Biochemist: The target is endoribonuclease YbeY from Exiguobacterium sp.

Target sequence: MQIISNDEHELLTTSQIELVESILQHAAQLEGVEEPSELSVTYLTNAEIHEVNREWRGKDAPTDVISFAFDEMGDEEMDFMLDEDEPHLLGDLVISVERCREQAADYGHSFERELGFLAIHGFLHLLGYDHMTPEEEAEMTARQEEVLTHFELKRGNV

Starting minibinder: QRPVYSPVVEGLAEKIEQKLRALIKRAMKMLAALRAQLRASGEPDEELLRKIERLRRYIARLRAIFRRNKYPYSADPDDDDRRRQ

Co-folded model of the target and the binder:
Amino acid sequence: MQIISNDEHELLTTSQIELVESILQHAAQLEGVEEPSELSVTYLTNAEIHEVNREWRGKDAPTDVISFAFDEMGDEEMDFMLDEDEPHLLGDLVISVERCREQAADYGHSFERELGFLAIHGFLHLLGYDHMTPEEEAEMTARQEEVLTHFELKRGNV
Amino acid sequence: QRPVYSPVVEGLAEKIEQKLRALIKRAMKMLAALRAQLRASGEPDEELLRKIERLRRYIARLRAIFRRNKYPYSADPDDDDRRRQ
């Protein structure tokens, strides 16, 4: 999976961006994402993600992550549209770094643990995971925990 | 006319719209090819009709995102009513 990371305000260190990229690559392998594929990740302030949330979702509030799903993966019978030489455009993740810091402090997590969680959570939604039922929520949560455990990003106080 | 955004948000919106235009164009080409195949077969083909209908739904979904309609795209816990419960 090709990951394009955009952090124009330099809200993260290079090490933190590389961590997110490694987490998302591992999640893509576990989910069986076909190659070639492309994902974009953009890091924003609270004010900026507020603008995106208002524009694209009609919600006049900041949030922690927004997922733009451009893929037909939720309809597996549509994969015949893919050319072997063209990238599978998965979509865009948009993460508020400021909201991530607030939530890490509120939950008693490390920043890296919260950042990894938001990235995975947004990515699974982008792939068509839903948490409308207890079964769907449990499945999504189990995948998130599996990936975070692989990177040793469990809850630090538990 | 869109509201004035920060330059970063404007750049993001332009990149998203460019991707959507490219995906819609590719999907429309495929739709035309499937319709031509259906005409050439001379008989009803239920599998081909299903592919055509799914492709039309996909194009409609991409167009809804492009027009900034308030259809939800992938929800996270912060953007639905779960936070209020």

Structural biologist: All structures and binding outcomes here are computed predictions, not measurements.

Biochemist: What does Ala75Ser do, in a binder loop?

Structural biologist: It scores level with the start, which remains the working design. Alanine only grazes the target's His125, while serine rests against it, but binder Tyr73 loses contact with target Ser67.

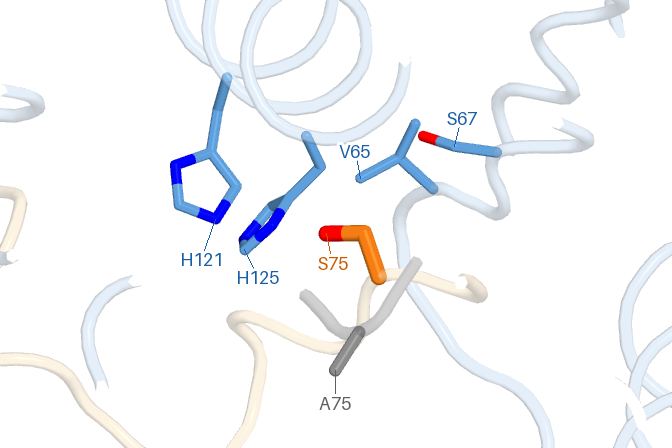
Ala75Ser near target Val65, Ser67, His121 and His125, with the old side chain gray, the new orange and the target blue. The close-ups each come from a single predicted structure, whose polar contacts are dashed; the text goes by what most predictions agree on, which may be fewer bonds.

Biochemist: And Met30Val+Leu55Val, in the binder's first and second helices?

Structural biologist: The modelled interface holds steady, so neither is kept. Val30 reaches the target's Phe80 and Met81 as methionine does, while position 55 trades target Met78 and Met81 for Phe80. Shorter nonpolar side chains seem sufficient here.

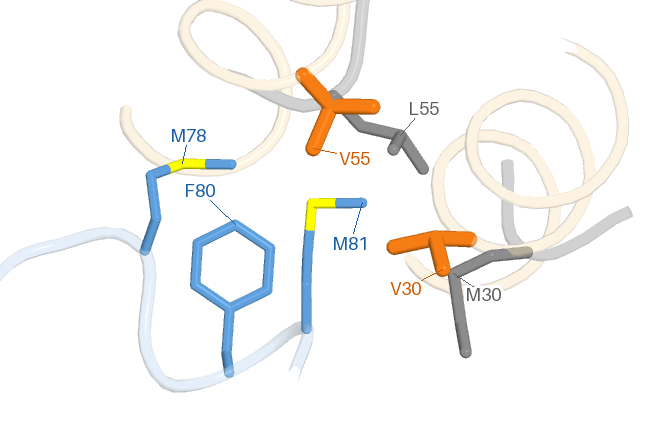
Met30Val+Leu55Val beside target Met78, Phe80 and Met81.

Biochemist: What about Tyr5Trp+Leu55Gln?

Structural biologist: This scores below the working design and is dropped. In the binder's N-terminal loop, tryptophan keeps the packing on target Glu51 and Glu55 and adds Trp56, but loses tyrosine's hydrogen bond to Glu55. Polar Gln55 leaves the target's methionines. Either could be responsible.

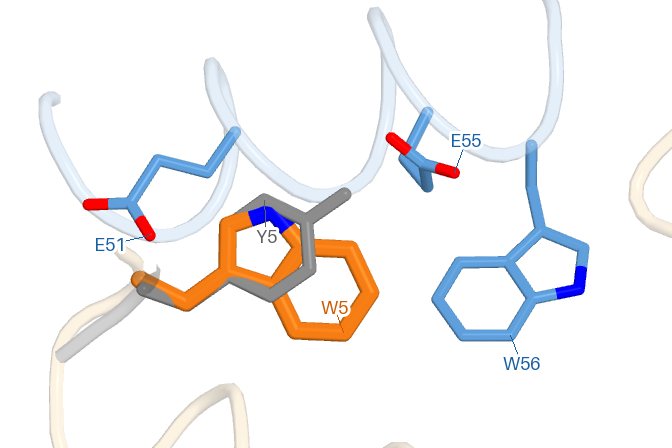
Tyr5Trp beside target Glu51, Glu55 and Trp56.

Biochemist: Does Met30Lys matter?

Structural biologist: The score is essentially unchanged, and methionine stays. Lysine also lies against the target's Phe80 and Met81, probably using its hydrocarbon stem.

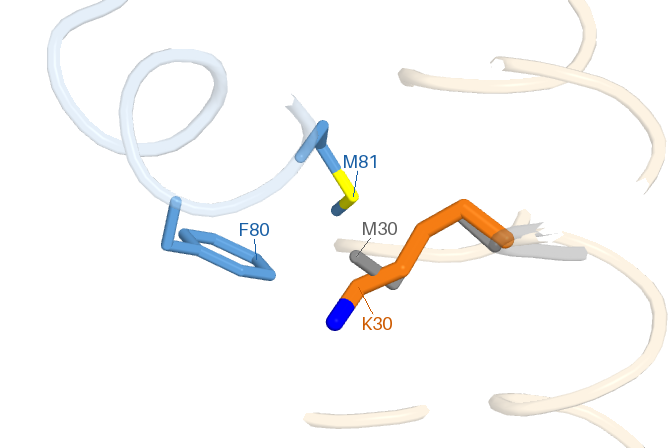
Met30Lys beside target Phe80 and Met81.

Biochemist: How does Ala22Tyr+Ala75Ser fare?

Structural biologist: The modelled interface improves, making this the working design. In the first helix, Ala22 has no lasting contact, whereas tyrosine hydrogen-bonds to target Glu86 and leans on Leu89. Ser75 now pairs its backbone with target Val65. Since Ala75Ser alone is neutral, tyrosine probably drives the gain, though the two may cooperate.

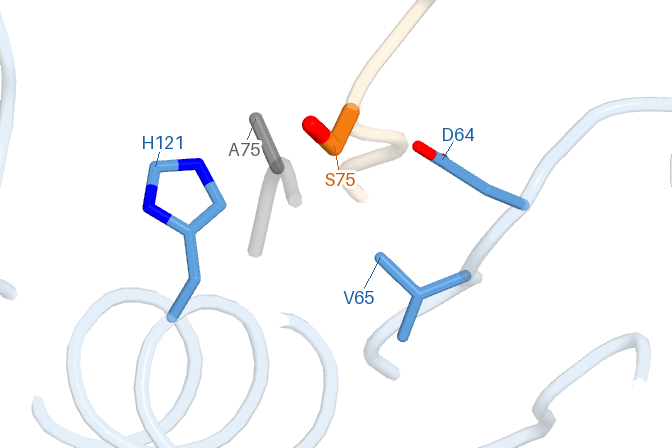
Ala75Ser near target Asp64, Val65 and His121, with the old binder overlaid on the new pose.

Biochemist: And Asp80Asn, in the binder's third helix?

Structural biologist: It scores about the same and is not adopted. Aspartate only brushes target Tyr107 and asparagine has no steady partner, so the charge seems unimportant.

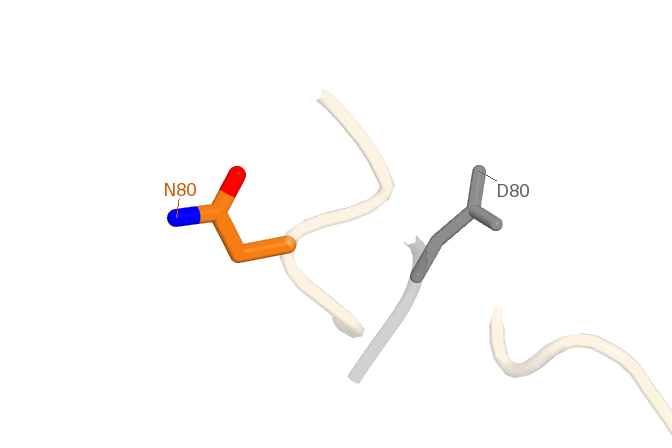
Asp80Asn, with the old binder overlaid on the new pose and no target residue near enough to draw.

Biochemist: What happens with Val9Glu+Ser74Glu?

Structural biologist: The modelled interface deteriorates sharply, and the pair is discarded. No reliable pose emerges, so only the old contacts offer clues. Val9, in the first helix, nestles against target Glu48, Glu51 and Val52, where another negative charge could be repelled. Ser74, in the binder's strand, hydrogen-bonds to target Thr63 and the Val65 backbone, where glutamate may not fit.

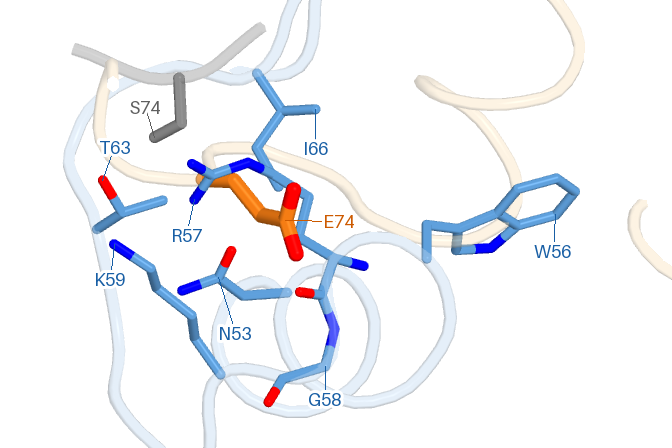
Ser74Glu overlaid on the earlier design's pose, near target Arg57, Thr63 and Ile66.

Biochemist: What of Tyr58His+Arg84Lys?

Structural biologist: The score holds, and the working design stands. In the second helix, histidine keeps tyrosine's contact with target Met78 but loses Glu72 and a hydrogen bond to the Phe70 backbone, which binder Arg61 now supplies. In the third helix, Lys84 gives up arginine's salt bridge to target Glu114 and packing on Phe117, suggesting these are dispensable.

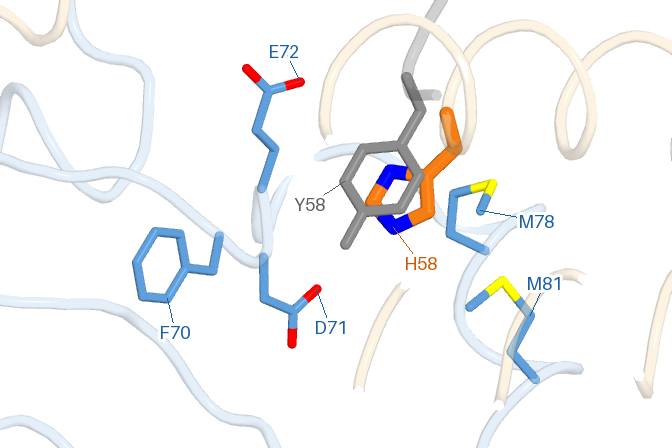
Tyr58His near target Phe70, Glu72 and Met78.

Biochemist: And Tyr58Trp+Pro72Val?

Structural biologist: This pair scores above the working design and succeeds it. Tryptophan preserves the hydrogen bond to the target's Phe70 backbone, and its broader ring covers Asp71, Met78 and Met81. Val72, a residue well suited to a strand, keeps proline's contacts with target Arg57 and Phe68, though not Trp56. Binder Arg54 also gains a salt bridge to target Asp71. The credit cannot be divided.

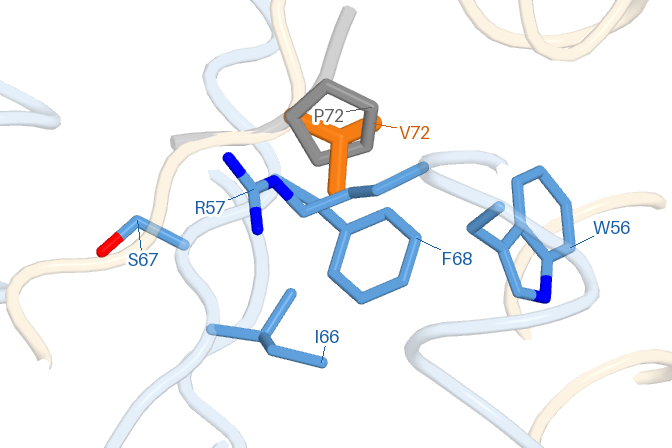
Pro72Val near target Trp56, Arg57 and Phe68.

Biochemist: What comes of Lys51Tyr+Ser74Thr?

Structural biologist: The modelled interface deteriorates, so both are dropped. Lys51, in the second helix, lies on target Phe80, which tyrosine only skims, and binder Arg54 loses its bonds to target Asp71 and Glu72. Threonine retains serine's hydrogen bonds. That points toward position 51, without clearing threonine's extra methyl.

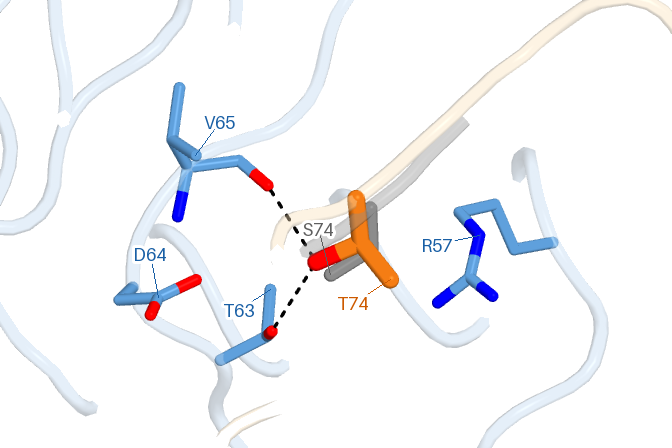
Ser74Thr near target Arg57, Thr63 and Val65.

Biochemist: How about Tyr73Val+Pro77Ile?

Structural biologist: It scores below the working design and is set aside. Tyr73 pairs its backbone with the target's strand at Ser67 and packs on Ala69; valine keeps neither interaction. Position 77, in the following loop, goes from faint contacts to nothing steady. Lost strand pairing is a plausible cause, although removing proline could also loosen the loop.

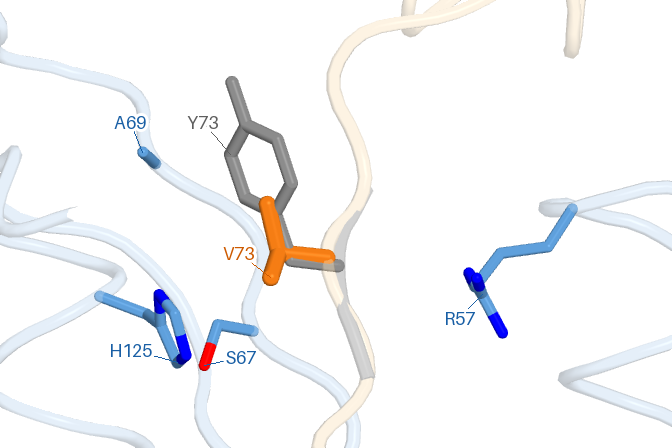
Tyr73Val near target Ser67, Ala69 and His125.

Biochemist: What does Arg68Val do, in the loop before that strand?

Structural biologist: The score falls far below the working design's, so arginine stays. It lies along target Glu55 and Trp56 and forms a salt bridge with Glu55. Short, uncharged valine does neither, and binder Ile16 also loses target Trp56. Arginine's reach and charge appear to anchor this region.

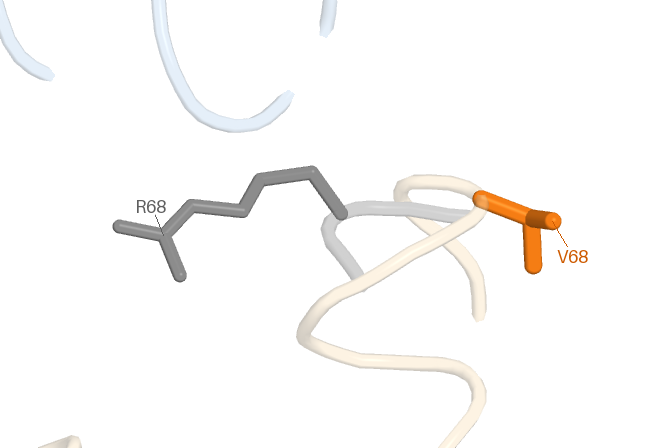
Arg68Val, with the old binder overlaid on the new pose and no target residue near enough to draw.

Biochemist: And Leu55Thr?

Structural biologist: The modelled interface improves, and this becomes the working design. Leucine packs on target Phe80 and Met81, while threonine hardly reaches Phe80, so local contacts do not explain the gain. Elsewhere, binder Glu17 meets target Trp56 and binder Leu23 regains target Phe70, perhaps reflecting a small shift in fit.

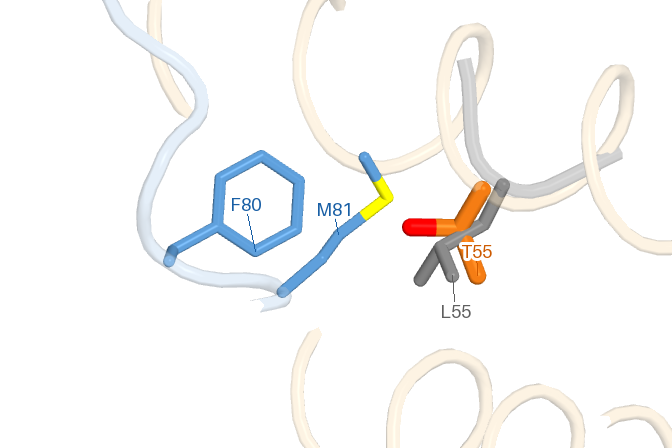
Leu55Thr beside target Phe80 and Met81.

Biochemist: What about Tyr5Leu+Lys70Pro?

Structural biologist: There is a steep deterioration in the modelled interface, and neither is kept. Leucine only grazes target Glu51 and Glu55, which tyrosine packs against, and binder Ile16 and Glu17 lose target Trp56. Neither residue at position 70 has a steady contact here, but proline could distort that loop, so the cause is uncertain.

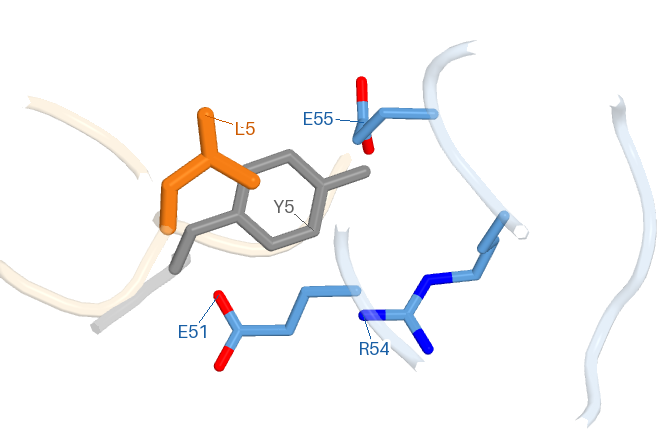
Tyr5Leu near target Glu51, Arg54 and Glu55.

Biochemist: And Asp80Pro?

Structural biologist: It scores on a par with the working design and is not adopted. Neither residue holds onto the target, consistent with the indifference to asparagine here.

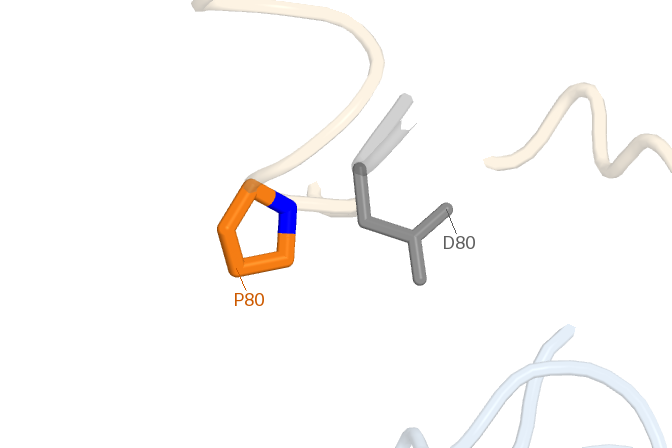
Asp80Pro, with the old binder overlaid on the new pose and no target residue near enough to draw.

Biochemist: Which design is best overall?

Structural biologist: The one carrying Ala22Tyr+Leu55Thr+Tyr58Trp+Pro72Val+Ala75Ser. It scores far above the start, with a confidently predicted interface.

Final sequence: QRPVYSPVVEGLAEKIEQKLRYLIKRAMKMLAALRAQLRASGEPDEELLRKIERTRRWIARLRAIFRRNKYVYSSDPDDDDRRRQ

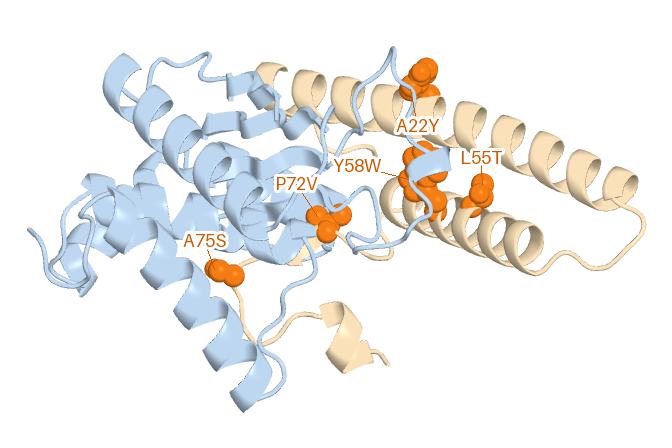
The final complex, with the target pale blue, the binder pale orange and the side chains that differ from the start as orange spheres.

Biochemist: So what does this target want from a binder?

Structural biologist: At the target's acidic helix, the predictions favor a long, positive Arg68 against Glu55 and Trp56, with aromatic Tyr5 and small, nonpolar Val9 nearby. Hydrophobic binder residues 16, 20, 23, 62 and 65 cover target Phe70, though none is varied. Around them, the models favor Tyr22 hydrogen-bonding to target Glu86, a broad Trp58 ring, and basic Lys19, Arg26 and Arg54 meeting target carboxylates. The binder's Val72, Tyr73 and Ser74 run along the target's strand, with a small hydroxyl side chain at 74.

Small, polar threonine scores above leucine at binder position 55, while positions 30 and 80 tolerate the replacements tried. The clearest thing to avoid is valine in place of Arg68. The predictions also disfavor glutamates at 9 and 74, replacing Tyr5, Lys51 or Tyr73, and proline at 70, but those warnings all rest on paired replacements.